Our target is ATP synthase subunit delta from Parabacteroides: MDLGTISSRYARALFSLAKEKGQENAVYEDIKMLNTSFTLAPALKTALCNPIVPTEKKEKLLIDAGGRETSELYKRFIRLILNHRRESCLLFITYIYIHLYRTDKRITRIIFSSAAPVSEKTEKHLIEKLQQETGNIIEFSGEVKPELIGGFRLRMGNYRLDASYAGRLRDIRERLLQSK

We start from this 75-residue minibinder: SSKKVAEEAEELMEEVFADAGEEDSFGDDESHINAKLMLSLWREKIKKEKDPEEKLKMILVYKVLKIILKIVLNQ

Here is the predicted structure of the unmutated complex.
């Protein structure tokens, strides 16, 4: 049984139980924070993979990694994972849970990249208009990438659109090289 | 449910192509012309897609792209 199959089974079980108890949103917030913690703190993975680290210490690290005040269901899940020695699956479990939750709640995640920061006023206006026009809940993430020069890039699920000046310049260059 | 998805996709496609006439709200400078071209190319991609579920996802992307372009270019 591969890592993806095992991780999917745990994530689906957690999501199903959380929905039954009306706690799927609270667990979603804890799981998002844990996912972010794996990215921002490489030492977390190192500690989890170290067999000398006591299980109680791994538990405290993972509960802290879920945020300031984690739900009791999240804490129970962490204990279950450690008891089953499945802490290596946790990162994949977080991705699968996030996907299950967003699908269930009709949440659309948008990653917007621009060469300069978008003002808070413009970002708020975008989110409000997008929610109004799509009927979905919008989770908007802005990134600053000066290499774009101008314009923006957009990512939604598997779709990536490049409306940047850097992309335009690259397309022009490619056309000039092909004309030979 | 596959039939229901296909019917929803076709209804939304009619809205997408009817919406194309609304592009007059974009100006005539190079940035706005490029936005109109990008939207037009995306509409053609949606028209060619055979899978109704992918078509619905692409329609959502189109709506998001259009809103972002209008707001970003008109600020």
């Amino acid at each position: 049984m591969d890592l993806g199959t095992i991780s999917s089974r745990y994530a689906r079980a957690l999501f199903s139980l959380a929905k039954e108890k009306g706690q799927e949103n609270a667990v979603y917030e804890d799981i998002k924070m844990l996912n972010t913690s794996f990215t921002l703190a490489p030492a977390l993975k190192t500690a989890l993979c170290n067999p000398i680290v006591p299980t109680e210490k791994k538990e405290k690290l993972l509960i802290d990694a879920g945020g300031r005040e984690t739900s009791e269901l999240y804490k129970r899940f962490i204990r279950l994972i450690l008891n089953h020695r499945r802490e290596s699956c946790l990162l994949f479990i977080t991705y699968i849970y996030i996907h299950l939750y967003r699908t269930d709640k009709r949440i659309t995640r948008i990653i917007f990249s621009s060469a300069a920061p978008v003002s808070e006023k413009t970002e708020k206006h975008l989110i409000e208009k997008l929610q109004q026009e799509t009927g979905n809940i919008i989770e908007f993430s802005g990134e600053v990438k000066p290499e774009l020069i101008g314009g923006f890039r957009l990512r939604m699920g598997n779709y990536r659109l490049d409306a940047s000046y850097a992309g335009r310049l690259r397309d022009i260059r490619e056309r000039l090289l092909q004309s030979k | 449910s596959s039939k229901k998805v296909a019917e929803e996709a076709e209804e939304l496609m009619e809205e997408v192509f009817a919406d194309a006439g609304e592009e007059d709200s974009f100006g005539d400078d190079e940035s706005h012309i490029n936005a109109k071209l990008m939207l037009s190319l995306w509409r053609e991609k949606i028209k060619k897609e055979k899978d109704p579920e992918e078509k619905l996802k692409m329609i959502l992307v189109y709506k998001v792209l259009k809103i972002i372009l209008k707001i970003v270019l008109n600020q």

The site is largely hydrophobic. The target's strands supply Ile110, Phe112, Phe152, Leu154, Met156, Tyr159 and Leu161, flanked by helical residues from Thr122 to Thr134, with Tyr165 and Arg168 at another edge. The binder meets it mainly with helix 3, assisted by helix 2.

All structures and outcomes here come from computation, not experiment. Each variant is compared with the reference, the best design so far.

## Variant 1

The binder is modified through p.Met38Ile, p.Met58Ile and p.Ile67Phe, and its predicted affinity falls sharply. In the reference, these positions touch target Ala163, Tyr159 and the Lys129/Leu130/Glu133 patch, respectively. Stiffer or bulkier side chains may fit poorly, but the variant cannot be placed reliably, so we cannot tell.

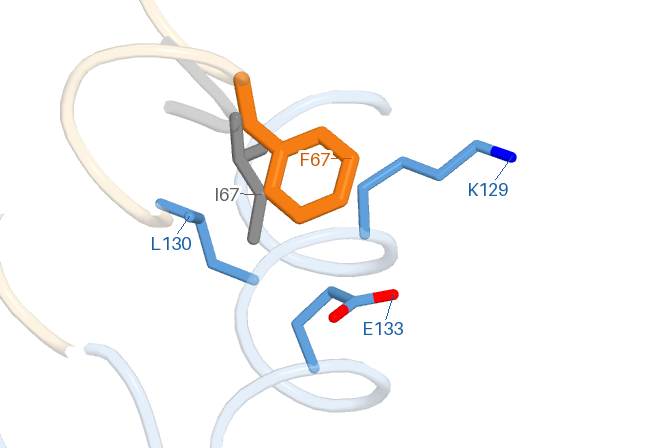
Here is p.Ile67Phe beside target Lys129, Leu130 and Glu133, with old side chains gray, new ones orange and target residues blue. The close-ups each come from a single predicted structure, whose polar contacts are dashed; the text goes by what most predictions agree on, which may be fewer bonds.

## Variant 2

Incorporating p.Leu60Phe, p.Val61Ala and p.Ile71Leu is predicted to reduce affinity. Binder Leu60 and Val61 normally share target Met156, while Ile71 lies against target His125, Leu126 and Lys129. Alanine could leave a gap, although the binding geometry is too uncertain to show it.

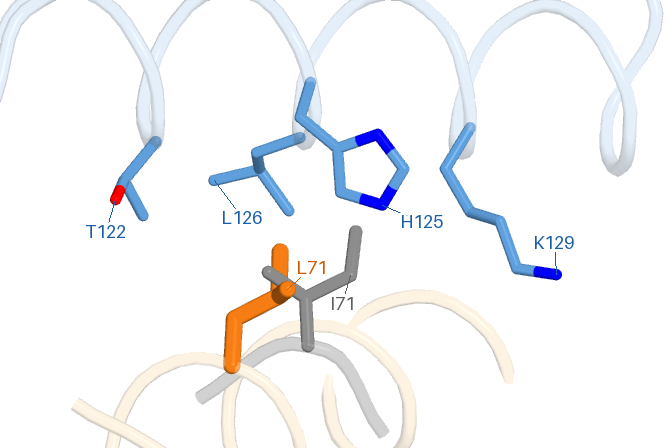
We see p.Ile71Leu near target Thr122, His125, Leu126 and Lys129.

## Variant 3

For p.Leu65Phe, p.Ile71Phe and p.Val72Phe, the prediction is improved binding. Binder Phe65 keeps target Phe152, Leu154 and Leu161 and adds Ala163. Phe71 trades target Lys129 for Thr122. Val72 only grazed target Phe112, whereas Phe72 rests against it and Leu126. Together, the rings probably cover this hydrophobic surface more fully. This becomes the reference.

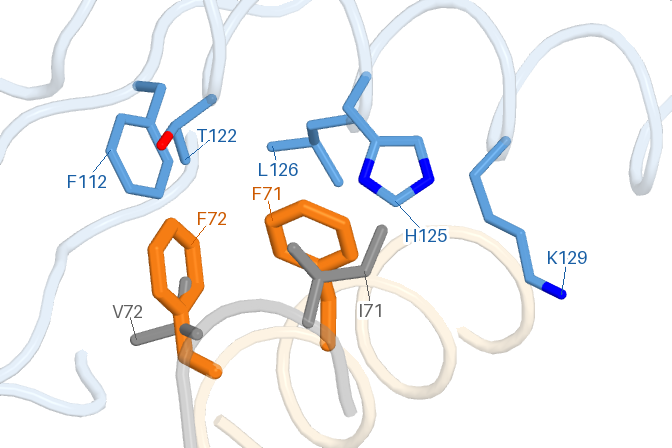
The substitutions p.Ile71Phe and p.Val72Phe appear with target Phe112, Thr122, His125 and Leu126.

## Variant 4

With p.Glu30Gln, p.Phe65Ile and p.Phe71Leu, modelled affinity drops steeply. Glutamine lacks the charge for binder Glu30's salt bridge to target Arg168, and the rings facing target Leu154 and His125 give way to smaller groups. Either could matter; no dependable model of the complex emerges.

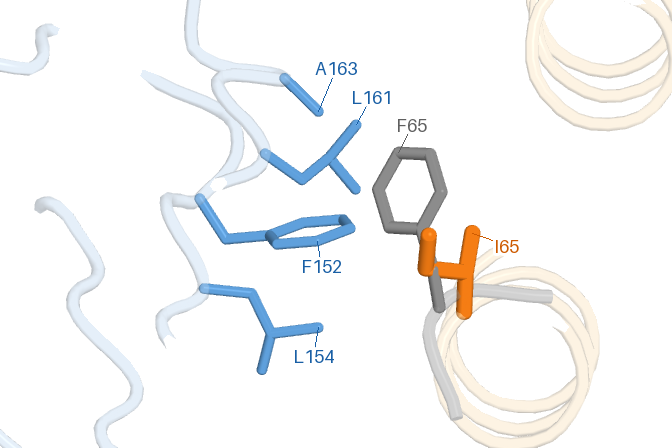
This is p.Phe65Ile among target Phe152, Leu154, Leu161 and Ala163.

## Variant 5

Introducing p.Val64Ser and p.Phe72Trp is expected to cut affinity severely. Binder Val64 sits among target Ile110, Leu130, Leu154 and Met156, poor company for a hydroxyl. Tryptophan may also be too large beside target Phe112 and Leu126. These remain guesses, since the variant's placement is unresolved.

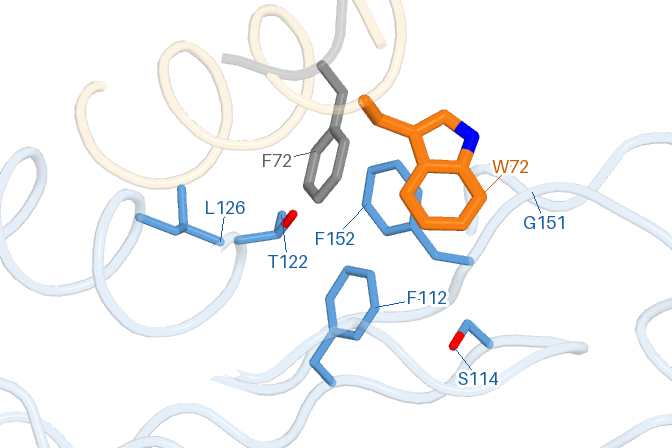
Target Phe112, Thr122, Leu126 and Phe152 surround p.Phe72Trp.

## Variant 6

For p.Leu60Ile, p.Ile67His and p.Ile68Leu, the forecast is much weaker binding. Binder position 60 loses target Met156. His67 exchanges target Leu130 for Lys129, while Leu68 keeps isoleucine's partners. Lost hydrophobic packing at 60 and 67 is a plausible cause.

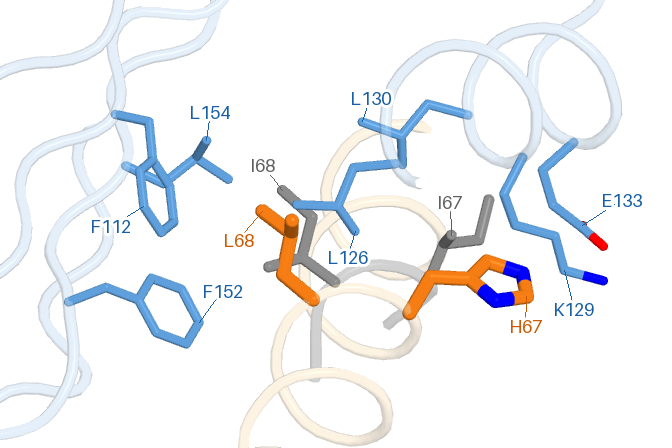
We see p.Ile68Leu and p.Ile67His with target Phe112, Leu126, Lys129, Leu130 and Glu133.

## Variant 7

The binder receives p.Val64Leu and p.Ile67Thr, and its computed affinity falls a long way. Leu64 reaches target Thr134 but leaves Ile110 and Leu154, and binder Leu60 loses target Met156. Thr67 keeps its partners but offers target Leu130 less hydrocarbon. The longer leucine may disturb how the helix sits.

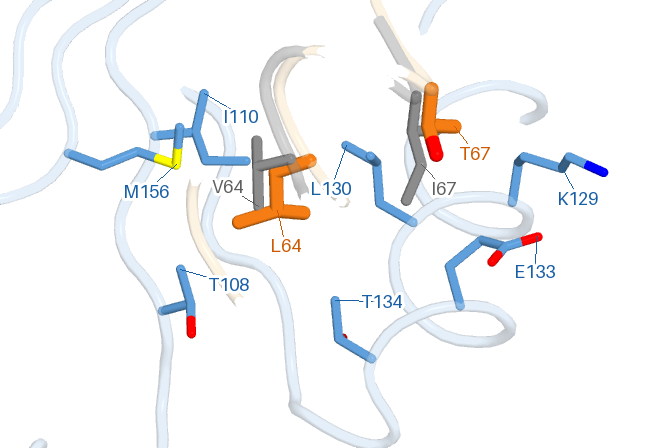
The substitutions p.Val64Leu and p.Ile67Thr face target Ile110, Leu130, Glu133, Thr134 and Met156.

## Variant 8

Incorporating p.Glu22Asp, p.Ser31Ala, p.Met38Leu and p.Leu60Phe should, by prediction, boost affinity. Binder positions 22 and 31 hardly engage the target. Leu38 adds target Leu161, Phe60 adds target Thr108, and binder Phe65 gains target Met156, Tyr159 and Arg160. Broader packing on the strands probably outweighs losses at binder Trp42 and Val64. Phe60 also appeared in variant 2, so a losing combination need not condemn each member. We carry all four forward.

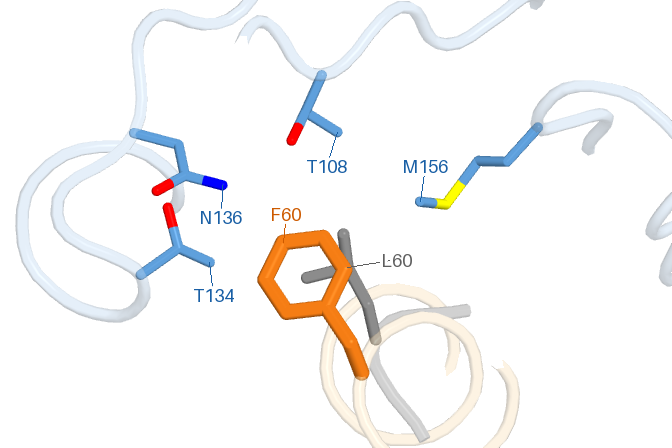
Here p.Leu60Phe lies near target Thr108, Thr134, Asn136 and Met156.

## Variant 9

For p.Glu30Pro and p.His32Ala, the modelled verdict is stronger binding. Binder Pro30 gives up the salt bridge and merely brushes target Arg168, while position 32 has no lasting contact before or after. The contacts don't explain the gain; perhaps proline steadies the start of helix 2. This is our new reference.

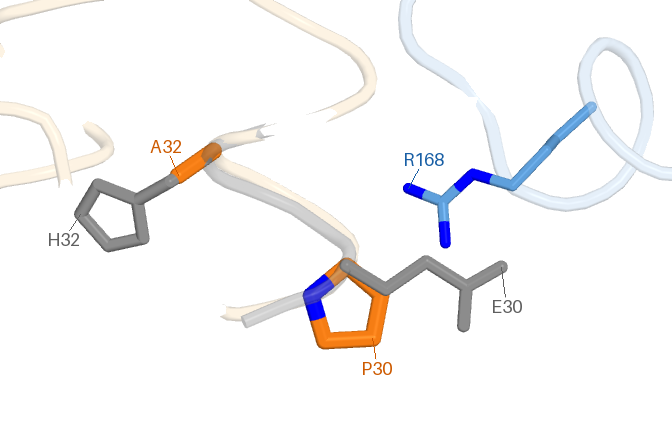
The pair p.Glu30Pro and p.His32Ala is shown with target Arg168.

## Variant 10

Through p.Glu54Met, p.Val61Ala and p.Leu69Tyr, the binder's predicted affinity declines greatly. Met54 touches target Tyr159 but cannot keep glutamate's hydrogen bond. Ala61 no longer reaches target Met156, and Tyr69 keeps target Phe152 but loses Leu161. Contacts gained by binder Trp42 and Phe65 apparently cannot compensate.

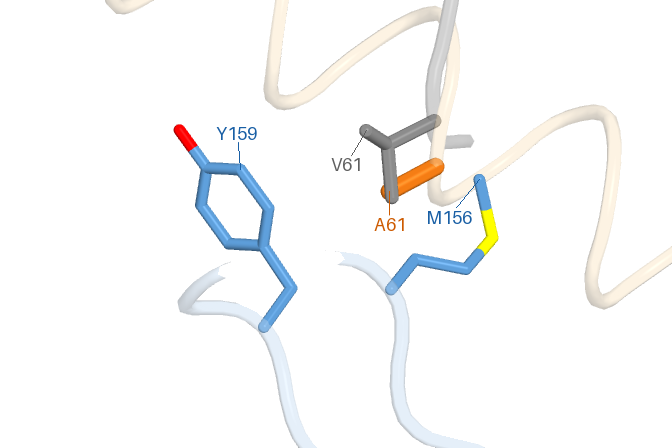
This view places p.Val61Ala beside target Met156 and Tyr159.

## Variant 11

Adding p.Lys57Glu, p.Phe60Ile and p.Val61Ile is expected to lower affinity. Binder position 57 stays marginal, and Ile61 gains target Leu161. But Ile60 loses the ring's hold on target Thr108, Thr134 and Met156, and binder Phe65 leaves target Met156 and Tyr159. As in variant 6, isoleucine at 60 seems to lack the reach.

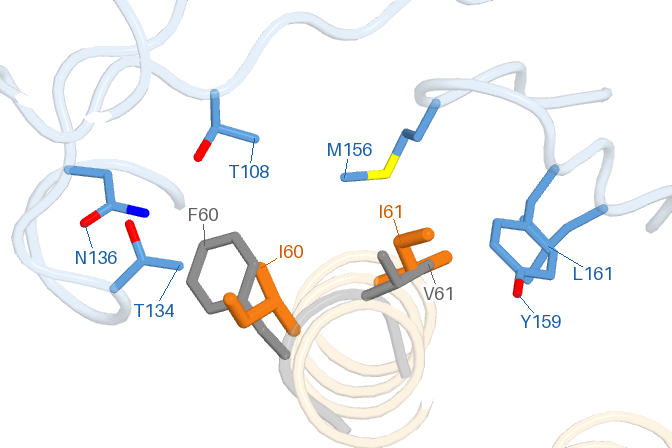
We see p.Val61Ile and p.Phe60Ile with target Thr108, Thr134, Met156, Tyr159 and Leu161.

## Variant 12

For p.Val61Met, p.Phe65Trp and p.Ile68Tyr, the prediction is far weaker binding. All three enlarge side chains already in close contact, with binder Ile68 nestled among target Ile110, Leu126, Leu130, Phe152 and Leu154. Crowding is plausible, though there is no trustworthy bound structure to check.

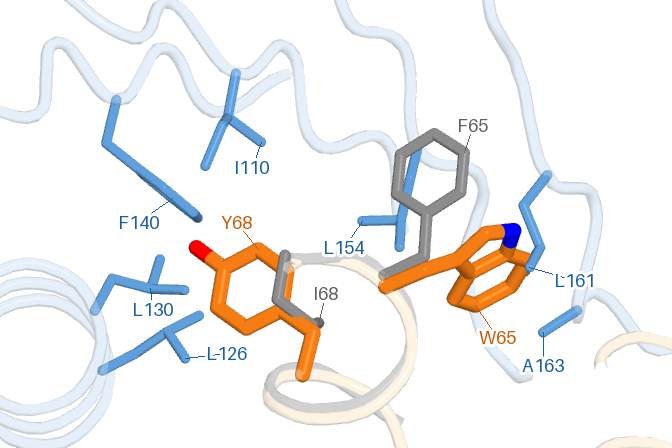
Overlaid on the reference's pose, p.Ile68Tyr and p.Phe65Trp appear with target Ile110, Leu126, Leu130, Leu154 and Leu161.

## Variant 13

The binder is altered through p.Met13Leu, p.Leu38Glu and p.Trp42Phe, and its modelled affinity rises. Position 13 stays off the interface. Glu38 still touches target Leu161 and now hydrogen-bonds to the backbone of target Asp162. Phe42 keeps target Tyr159 but gives up tryptophan's bond to the Arg160 backbone. Binder Asp29 gains a hydrogen bond to target Tyr165, and Pro30 settles against target Tyr165 and Arg168. Helix 2 may be better seated overall. This becomes the reference.

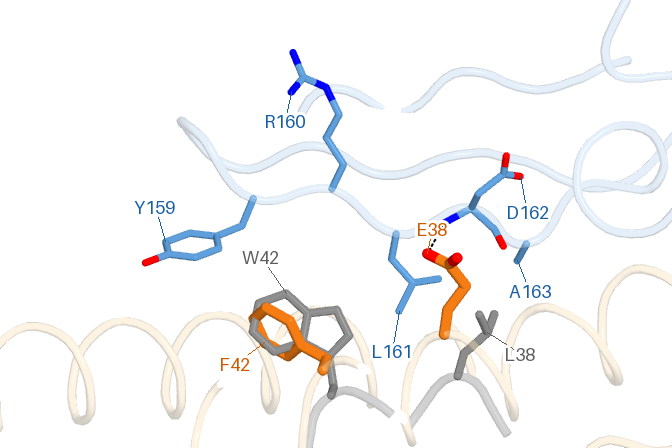
The substitutions p.Leu38Glu and p.Trp42Phe line target residues Tyr159 through Ala163.

## Variant 14

Incorporating p.Ala31Ile, p.Val61Tyr and p.Phe65Gln is predicted to weaken binding. Binder Ile31 adds target Gly151 and Ala163, and Tyr61 keeps valine's partners. Gln65 loses target Tyr159 and Arg160 and brings a polar amide into hydrophobic surroundings, probably at a cost. Binder Asp29 also loses its bond to target Tyr165.

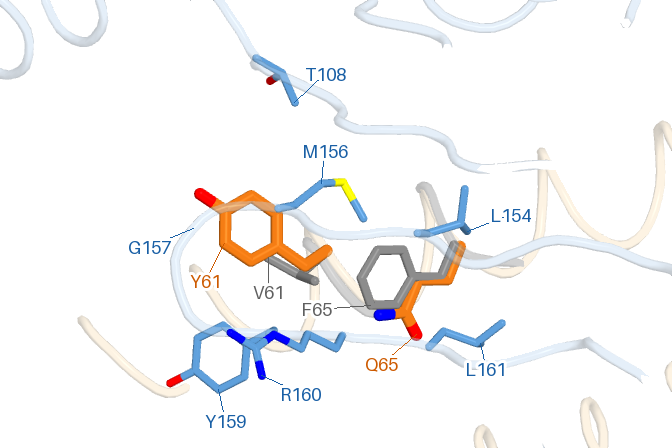
Here p.Phe65Gln and p.Val61Tyr face target Leu154, Met156, Tyr159 and Leu161.

## Variant 15

For p.Leu39Ser, p.Phe42Tyr and p.Glu54Lys, computed binding is much poorer. Binder Ser39 lets go of target Leu161, and Tyr42 shifts there from Tyr159. Lys54 touches target Tyr159 without the hydrogen bond, and binder Asp29's bond to target Tyr165 disappears. Both packing and polar anchoring appear to suffer.

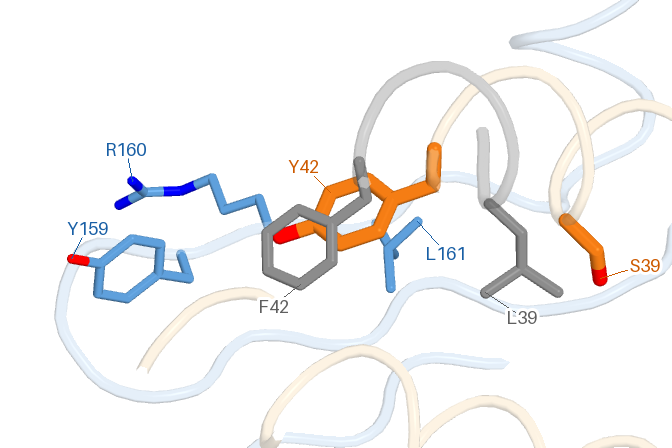
We see p.Phe42Tyr and p.Leu39Ser beside target Tyr159, Arg160 and Leu161.

## The resulting design

The overall best is variant 13, which builds on variants 3, 8 and 9. Its interface is confidently modelled, and its predicted binding far exceeds the starting design's.

Its sequence is: SSKKVAEEAEELLEEVFADAGDEDSFGDDPAAINAKLELSLFREKIKKEKDPEEKLKMIFVYKVFKIILKFFLNQ

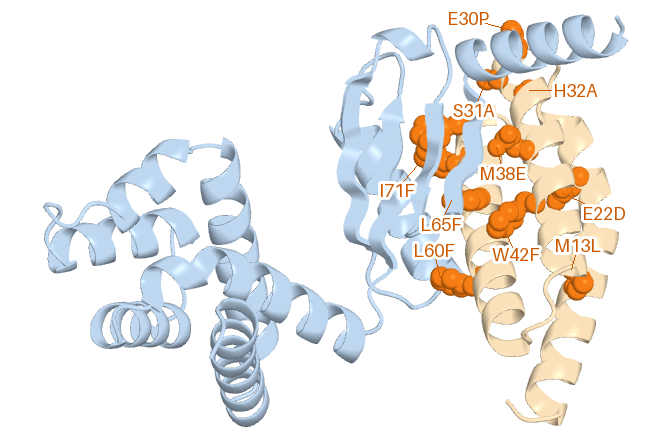
The whole complex shows the target in pale blue, the binder in pale orange, and side chains differing from the start as orange spheres.

So what does this target want? Because substitutions always came in groups, preferences at single positions remain inferences.

On binder helix 3, the predictions favor phenylalanine at 60 against target Thr134 and Met156, at 65 over the strands around Leu154 and Leu161, and at 71 and 72 around Leu126. Between these rings, they favor compact hydrophobes: valine at 61 and 64, isoleucine at 67 and 68, and leucine at 69.

Around target Tyr159 and Leu161, they favor binder Leu39, Phe42 and Met58, with Glu54 hydrogen-bonding to the tyrosine. At the polar edge, binder Asn34 and Glu38 bond to target Asp162's backbone and binder Asp29 to target Tyr165. Binder Pro30 rests on target Tyr165 and Arg168, where the earlier salt bridge appears dispensable.

The predictions discourage polar side chains at binder positions 39, 64, 65 and 67, isoleucine at 60, resizing 61 or 64, and giving up Glu54's hydrogen bond. Aromatic bulk seems to have limits too: tryptophan at 65 or 72 and tyrosine at 68 appear only in variants predicted to bind far more weakly.